# Designing a minibinder against a bacterial AMIN domain-containing protein

The target is a bacterial AMIN domain-containing protein, and the sequence used may represent a single domain of it.

Target sequence: MILSATLSLLILISTGQSPPATVSPITFKNETPIPVLVQVKSIFNGQLLRDRPYLIKPGETSPPIQIPGTKSVSISDSKSPRPLVQIPLPQTNEELLIAIVGTEKSMKLELRKPTN

Starting binder, 63 residues: DEFDEKMRRKISRNSNLSEEEIEDVVEFLRELKDDGISKKMSFKHFKYFFGVNVSFEEFFKDD

Predicted starting complex, target first:
């Protein structure tokens, strides 16, 4: 359960205290009409770390992804092995909400402001 | 459960993935199966996302 980490984040936001020294979450929202597979990878201390890929249906949001290091994302159409997007993610300590927008032929990522 | 055990064995024999990574792959493959994605397509996604270079035929030869 991420309750302790989630609670700590909520408390810190409400009170203005500095968050614990943890990895800020990244959340993907699928604003395309197709189901996609999303994986964040990172390089941390010279090691490749792979998060599991997530199936995100149209209109749905991934779980929060917390992985340290210099991150990149791979996104594929669940019905095709061809990757649609393979790009680095912003290097930030802030929570990121990233919208997956467009279509299978024009897919791109847009940063969104996290809903508090 | 039978699906999970079979997949763990196949992944372990055909990759250098850690035990944690193997469980991630199992969860991933189960999610794809539950969503109706074919075994062949699911395998192609597995190879892509985890960088594995085994053929479909070799991976599933015991099936």
């Amino acid at each position: 359960m991420i309750l302790s980490a989630t609670l700590s984040l909520l408390i810190l936001i409400s009170t203005g205290q500095s968050p614990p020294a943890t990895v800020s979450p990244i959340t993907f929202k699928n604003e395309t009409p197709i189901p996609v597979l999303v994986q964040v990878k990172s390089i941390f201390n010279g090691q490749l770390l792979r998060d599991r890929p997530y199936l995100i249906k149209p209109g749905e949001t991934s779980p929060p992804i917390q992985i340290p290091g210099t991150k990149s994302v791979s996104i594929s159409d669940s019905k095709s092995p061809r990757p649609l997007v393979q790009i680095p993610l912003p290097q930030t300590n802030e929570e990121l909400l990233i919208a997956i927008v467009g279509t299978e032929k024009s897919m791109k990522l847009e940063l969104r402001k996290p809903t508090n | 459960d039978e699906f999970d055990e079979k997949m763990r064995r196949k992944i372990s024999r055909n990759s250098n993935l850690s035990e944690e990574e193997i469980e991630d792959v199992v969860e991933f493959l189960r999610e794809l199966k539950d969503d109706g994605i074919s075994k062949k397509m699911s395998f192609k996604h597995f190879k892509y996302f985890f960088g594995v270079n085994v053929s479909f035929e070799e991976f599933f030869k015991d099936d």

The site spans strands and loops. The target's strands contribute L37, Q39, R50 and L55, among others, while its loops supply R52, P53, K57, the D77–P81 stretch and P83. The binder meets this surface with helices 2 and 3.

All structures and outcomes here come from computation, not from experiment. Each step mutates the best design so far and is compared with it. Residues belong to the binder unless marked as the target's.

## 1. E21M/L32I/M41I

In helix 2, E21 grazes target R50 and L32 rests on target L37. In helix 3, M41 lies along target K79, S80 and P81. Predicted binding of this variant is far weaker than that of the starting design. No reliable pose emerges. Isoleucine's β-branch may fit these helical positions poorly, but the mutations cannot be judged separately.

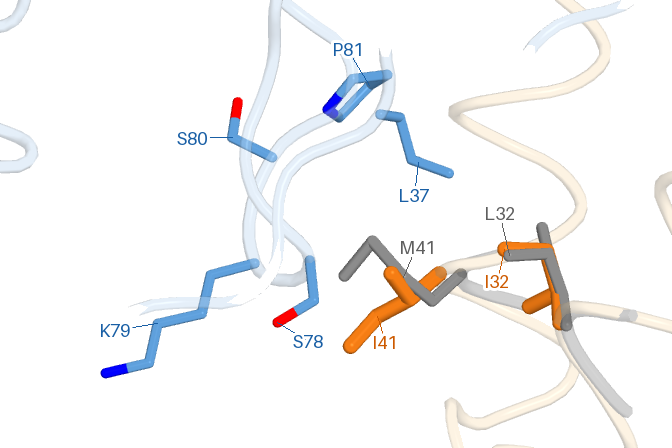
M41I and L32I near target L37 and S78–P81, with old side chains in gray, new ones in orange and target residues in blue. The close-ups each come from a single predicted structure, whose polar contacts are dashed; some don't hold up in repeat predictions, and the text doesn't count them.

## 2. Y48K

Y48, in helix 3, leans on target S74 and P83 and hydrogen-bonds to target Q86. With lysine there, binding is expected to decrease sharply. The complex cannot be modelled with confidence. A flexible, charged chain is probably a poor substitute for a flat ring against proline.

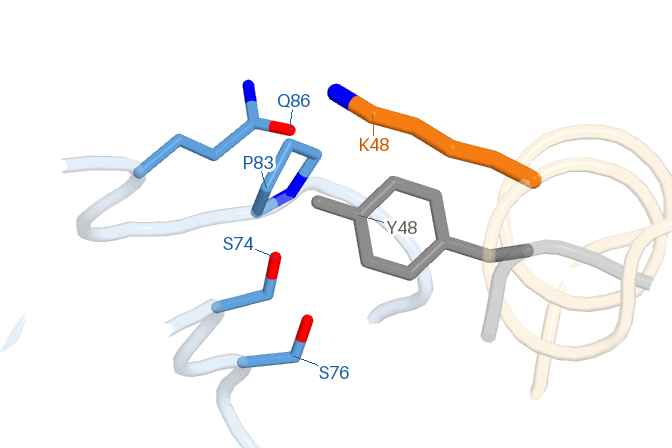
Y48K laid onto the earlier design's pose, near target S74, P83 and Q86.

## 3. E27D/D35A/N53D

In helix 2, E27 forms a salt bridge with target R52, while D35 touches target L55 and pairs with target K57. Loop residue N53 has no lasting target contact. With these mutations in place, predicted binding falls. D27 and A35 only brush target R52 and L55, respectively, and M41 slips off target S80 and P81. The shorter side chains give up their salt bridges, a plausible but unisolated cause.

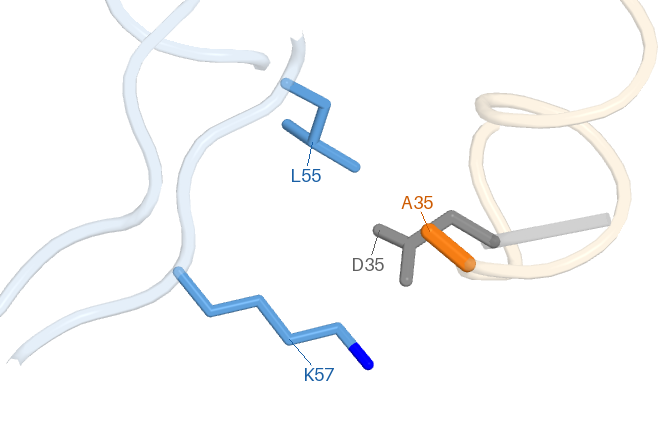
D35A beside target L55 and K57.

## 4. E31K/L32V/F50Q

E31, in helix 2, pairs with target R52, rests against target L55 and hydrogen-bonds to its backbone. L32 contacts target L37. F50, in helix 3, covers target P53 and makes a backbone hydrogen bond to target R50. The modelled variant is likely a much looser binder. Its placement is uncertain. A positive charge facing target R52 and the loss of hydrophobic surface could both contribute.

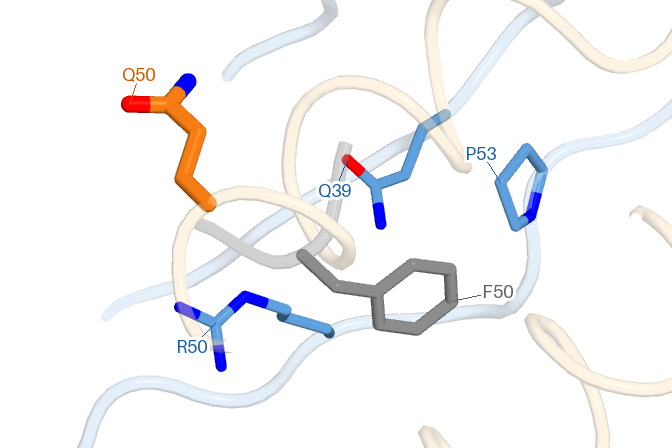
F50Q overlaid on the earlier design's pose, near target Q39, R50 and P53.

## 5. D24E/F49Q/F50Y

D24, in helix 2, lies against target R52. F49, in helix 3, sits among target L37, Q39 and P53, with a backbone hydrogen bond to that glutamine, and F50 shares the proline. Predicted affinity drops steeply. No dependable pose is found. Adding polar groups to this largely nonpolar contact is one possible cause.

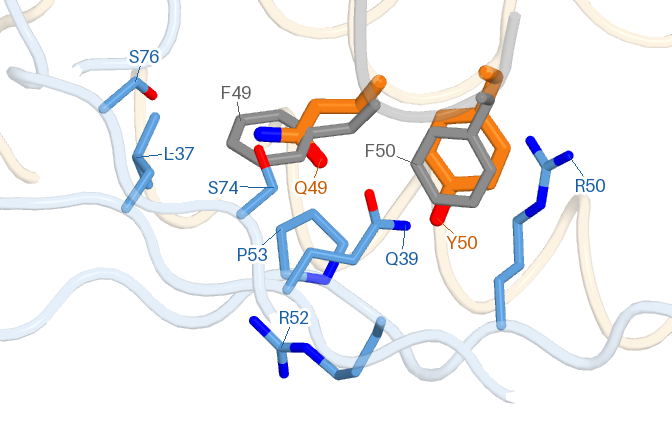
F49Q and F50Y with target L37, Q39, R50 and P53.

## 6. D24F/E27K/F49L

D24 and E27 both meet target R52, and F49 contacts target L37, Q39 and P53. Computationally, this variant binds very unfavorably compared with the best design so far. It has no trustworthy pose. Removing acids around the target arginine and adding a lysine may create repulsion, though F49L could also be responsible.

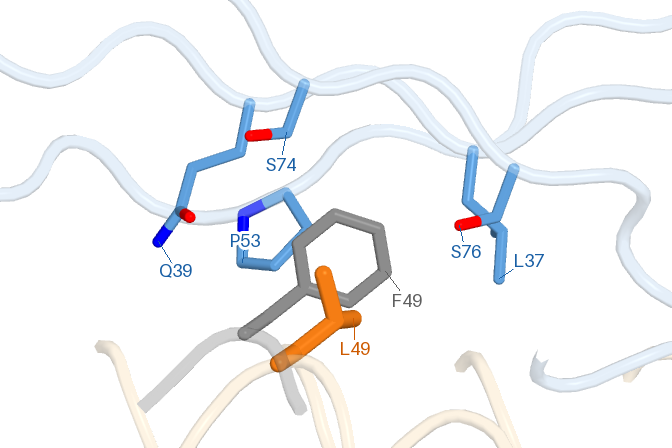
F49L placed on the earlier design's pose, near target L37, Q39 and P53.

## 7. K44A

K44, in helix 3, rests against target P81. Predicted binding of the alanine variant is on par with the best design so far. A44 only skims the proline, so the long chain and its charge appear dispensable. The mutation is not kept at this step.

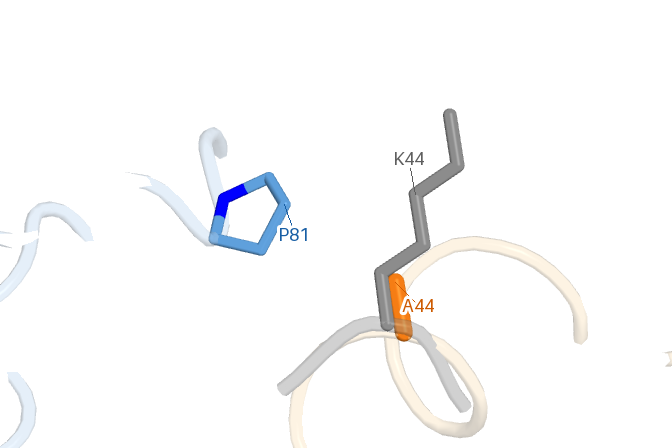
K44A next to target P81.

## 8. D24Y/F49L/F50A

D24 touches target R52, while F49 and F50 together cover target P53. Binding is expected to decrease greatly, and no convincing pose results. Shrinking both phenylalanines probably leaves the proline poorly covered, although the bulky tyrosine at 24 may matter too.

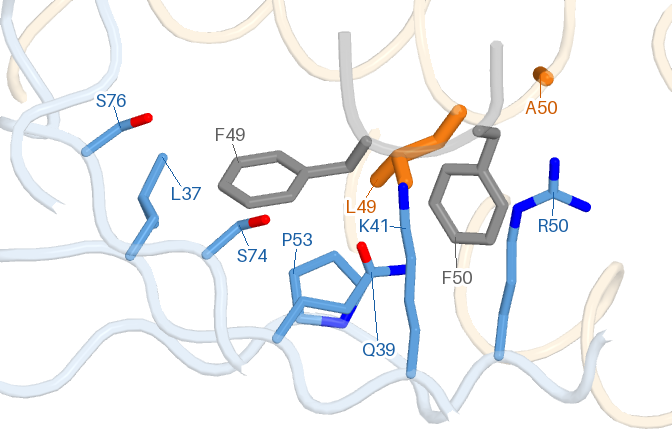
F49L and F50A laid onto the earlier design's pose, near target L37, Q39 and P53.

## 9. E31Y

E31 links target R52 to the backbone and side chain of target L55. With E31Y in place, predicted binding falls a long way. The binder no longer docks reliably. This lone mutation suggests that the glutamate matters: tyrosine cannot form its salt bridge and may be too large for the space.

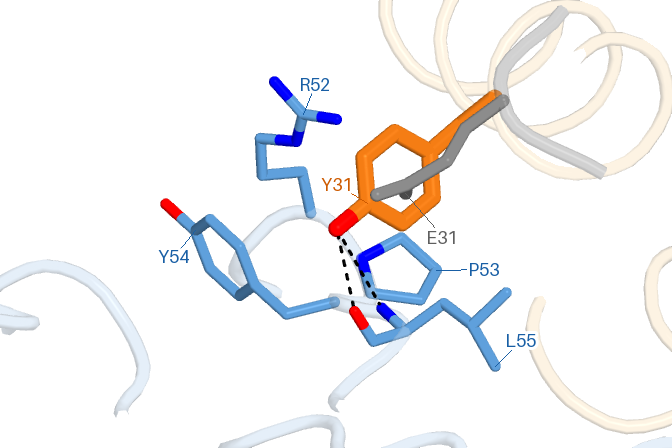
E31Y beside target R52, P53, Y54 and L55.

## 10. D35S

D35 contacts target L55 and forms a salt bridge with target K57. The modelled variant is likely level with the best design so far. S35 has only glancing contact with either, so this salt bridge seems to add little, which makes its loss a less likely explanation for step 3. D35 is retained.

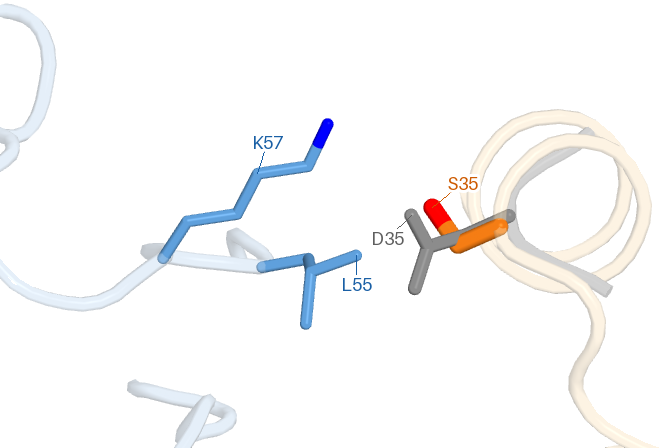
D35S beside target L55 and K57.

## 11. S12K/F49M/N53D

S12, in helix 1, and N53 make no lasting target contact. F49 sits against target L37, Q39 and P53. Predicted affinity increases, and all three mutations are carried forward.

M49 keeps the phenylalanine's contacts and adds a backbone hydrogen bond to target K41. Y48 now reaches target P81, while M41 leaves it and L32 leaves target L37. K12 and D53 stay clear of the target. Flexible, hydrophobic methionine may let the backbone settle closer to the target strand, but its effect is not isolated.

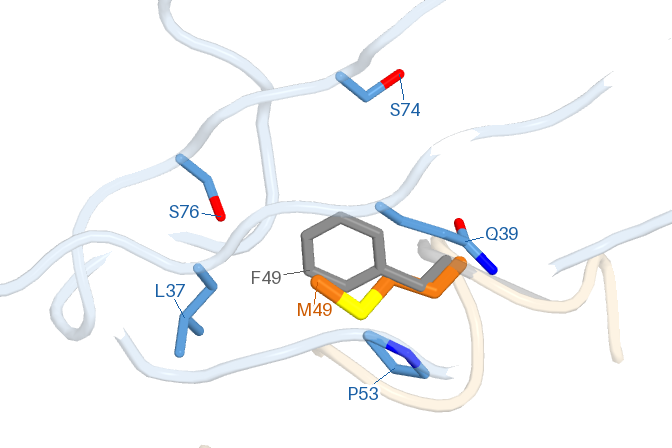
F49M among target L37, Q39 and P53.

## 12. E21K/D24S/F28V

E21 grazes target R50, D24 touches target R52, and F28, in helix 2, spans target L37 and P53. Computationally, the variant binds far less favorably than the step 11 design. K21 gains a hydrogen bond to the backbone of target R50, and S24 still touches target R52. However, V28 reaches only the proline, and E31 loses its packing with target L55. Valine may be too small to fill the ring's space.

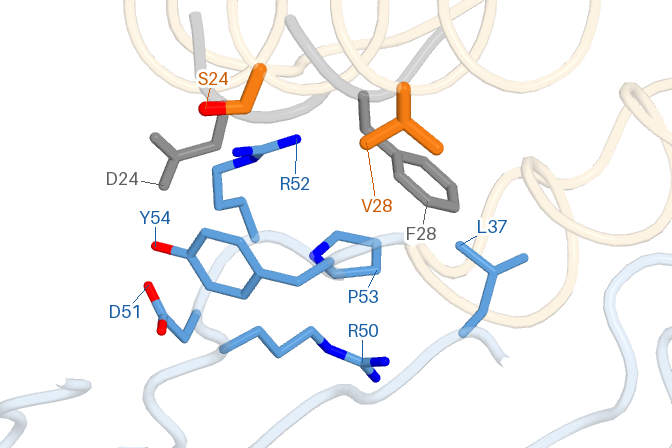
F28V and D24S near target L37, R52 and P53.

## 13. Y48W

Y48 now lies against target P81 and P83. Predicted binding of the tryptophan variant is weaker. W48 touches target S74 and P83 and hydrogen-bonds to the backbone of target P81, but H45 loses that proline and I37 loses target S78. The larger ring may displace its neighbors, offsetting the new bond.

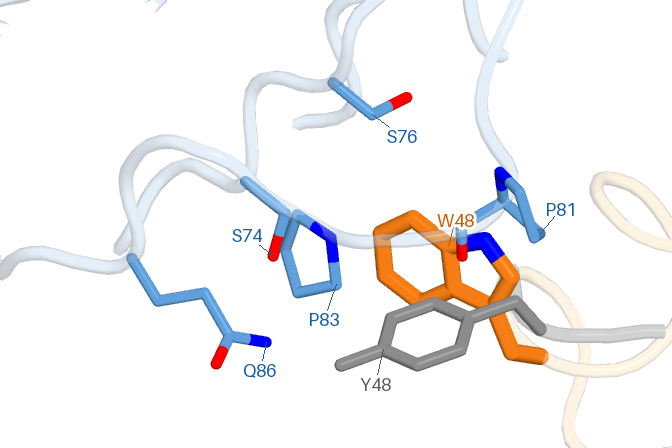
Y48W with target S74, P81 and P83.

## 14. E31D/I37A/F50L

E31 engages target R52 and L55, loop residue I37 touches target S78, and F50 lies on target R50 and P53. Binding is expected to decrease heavily. The pose is unresolved. Every replacement is smaller, so lost reach is a plausible cause, even though D31 keeps the negative charge.

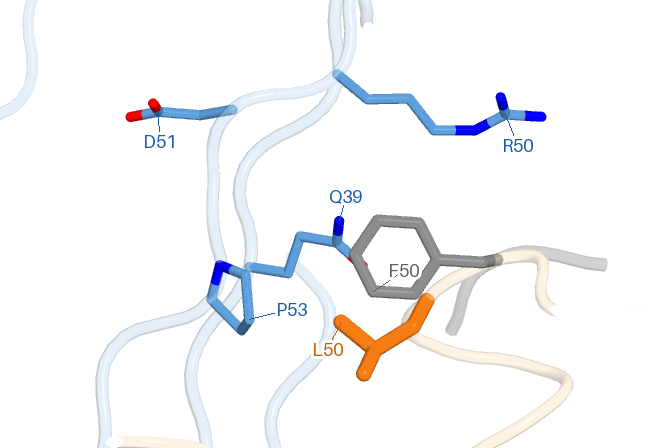
F50L near target Q39, R50 and P53.

## 15. E21Q/D35G/M49F

E21 brushes target R50, D35 meets target L55 and K57, and M49 makes backbone hydrogen bonds to target Q39 and K41. With these mutations, predicted binding falls. Q21 has no lasting contact, and G35 hardly reaches its partners. F49 lacks the bond to target K41, and F50 loses its packing with target R50. This fits a benefit from methionine, though glycine may also destabilize helix 2.

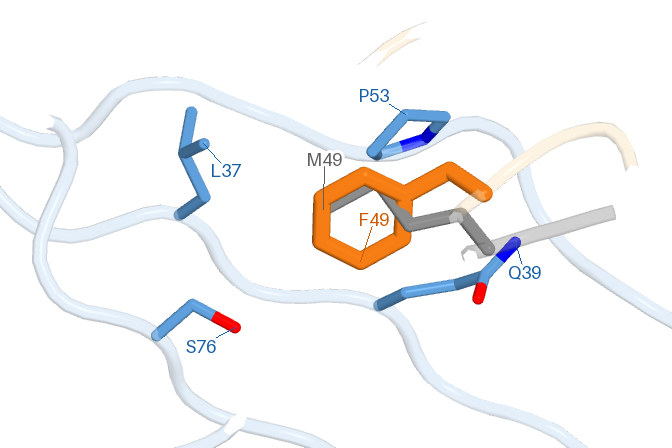
M49F among target L37, Q39 and P53.

## 16. E20R

E20, in helix 2, has no persistent target contact. The modelled variant is likely a tighter binder, and R20 is carried forward. The arginine makes no persistent contact here either, so direct interactions do not explain the gain. A longer-range charge effect is possible.

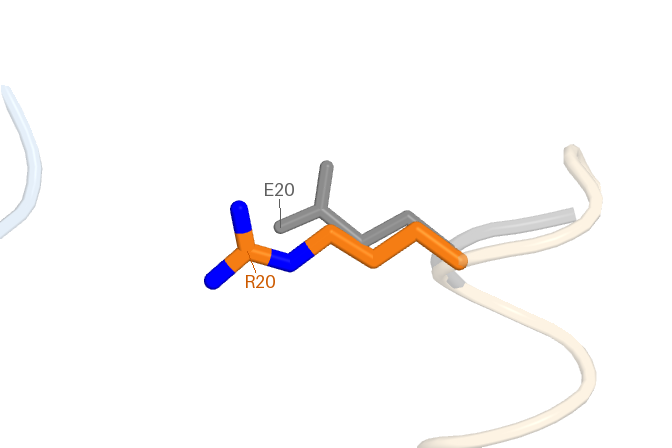
E20R, with no target residue close enough to be drawn.

## 17. E23R/K44A/F60Y

E23, in helix 2, and F60, in helix 4, make no lasting target contact, while K44 touches target P81. Predicted affinity increases over the step 16 design, and all three mutations are kept.

A44 still meets the proline, and R23 and Y60 stay off the target. H45 leaves target S78, moving its hydrogen bond to the backbone of target D77. M41 gains target S80, and D24 comes near the like-charged target D51. K44A alone made little difference in step 7, so the gain may come from the other mutations or the combination.

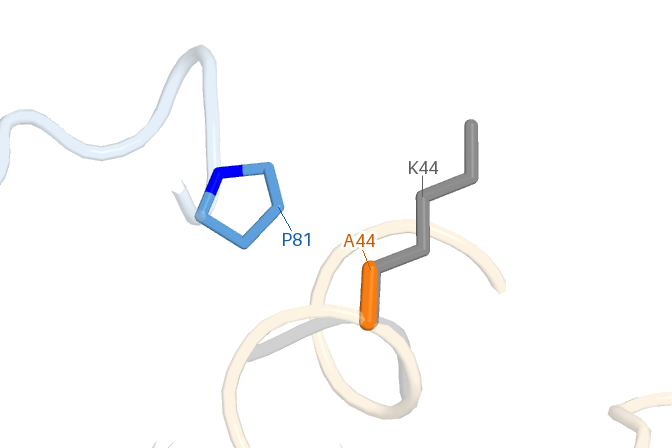
K44A against target P81.

## 18. E27L/D35I/M41F

E27 and D35 pair with target R52 and K57, respectively, and M41 lies along target K79 and S80. Computationally, this variant binds much less favorably. No credible pose is obtained. Losing the partner for target R52 or crowding the target loop with phenylalanine could be responsible.

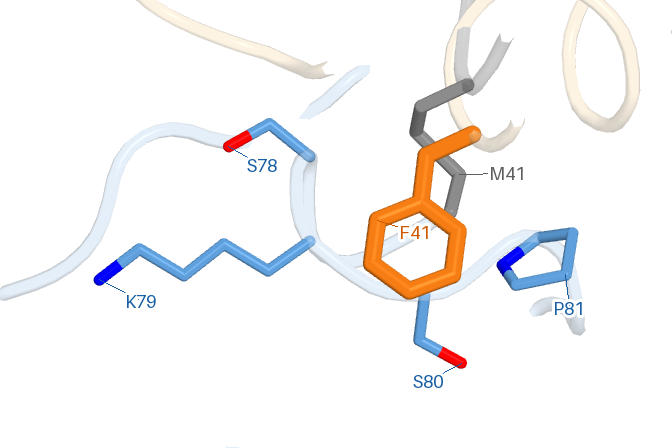
M41F beside target S78, K79, S80 and P81.

## The final design

The best design overall comes from step 17 and carries S12K/E20R/E23R/K44A/F49M/N53D/F60Y.

Final sequence: DEFDEKMRRKIKRNSNLSEREIRDVVEFLRELKDDGISKKMSFAHFKYMFGVDVSFEEFYKDD

It is predicted to bind far better than the start, with a confidently modelled interface. In this model R20 forms a salt bridge with target D51, a contact not seen in step 16.

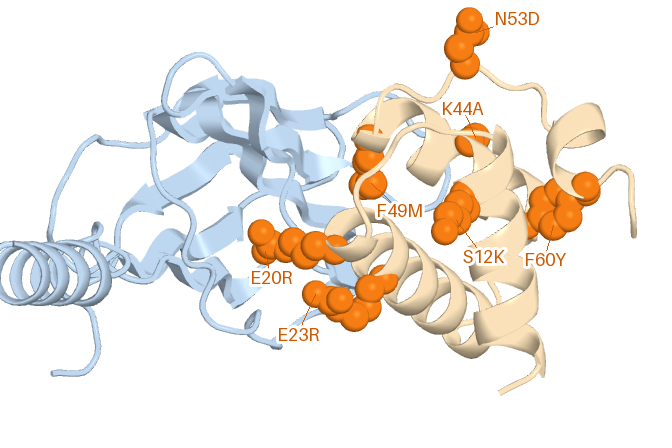
The final complex, with the target in pale blue, the binder in pale orange and side chains that differ from the start as orange spheres.

## What this target wants from a binder

The predictions favor hydrophobic cover over target L37 and P53, supplied by F28, M49 and F50. Methionine at 49 comes with backbone hydrogen bonds to target Q39 and K41, although support for these three positions comes only from combined mutations. H45 and Y48 hold the target's D77–P83 region, and tyrosine at 48 fares better than either lysine or tryptophan.

The favored charge pattern places glutamates at 27 and 31 against target R52, with clearer evidence for 31, and arginine at 20 near target D51. Positions 35 and 44 tolerate serine and alanine, respectively.

The models argue against shortening or replacing those glutamates, shrinking the rings at 28 and 50, or enlarging the ring at 48. Positions outside the direct contacts deserve attention, since every predicted improvement includes a mutation at one.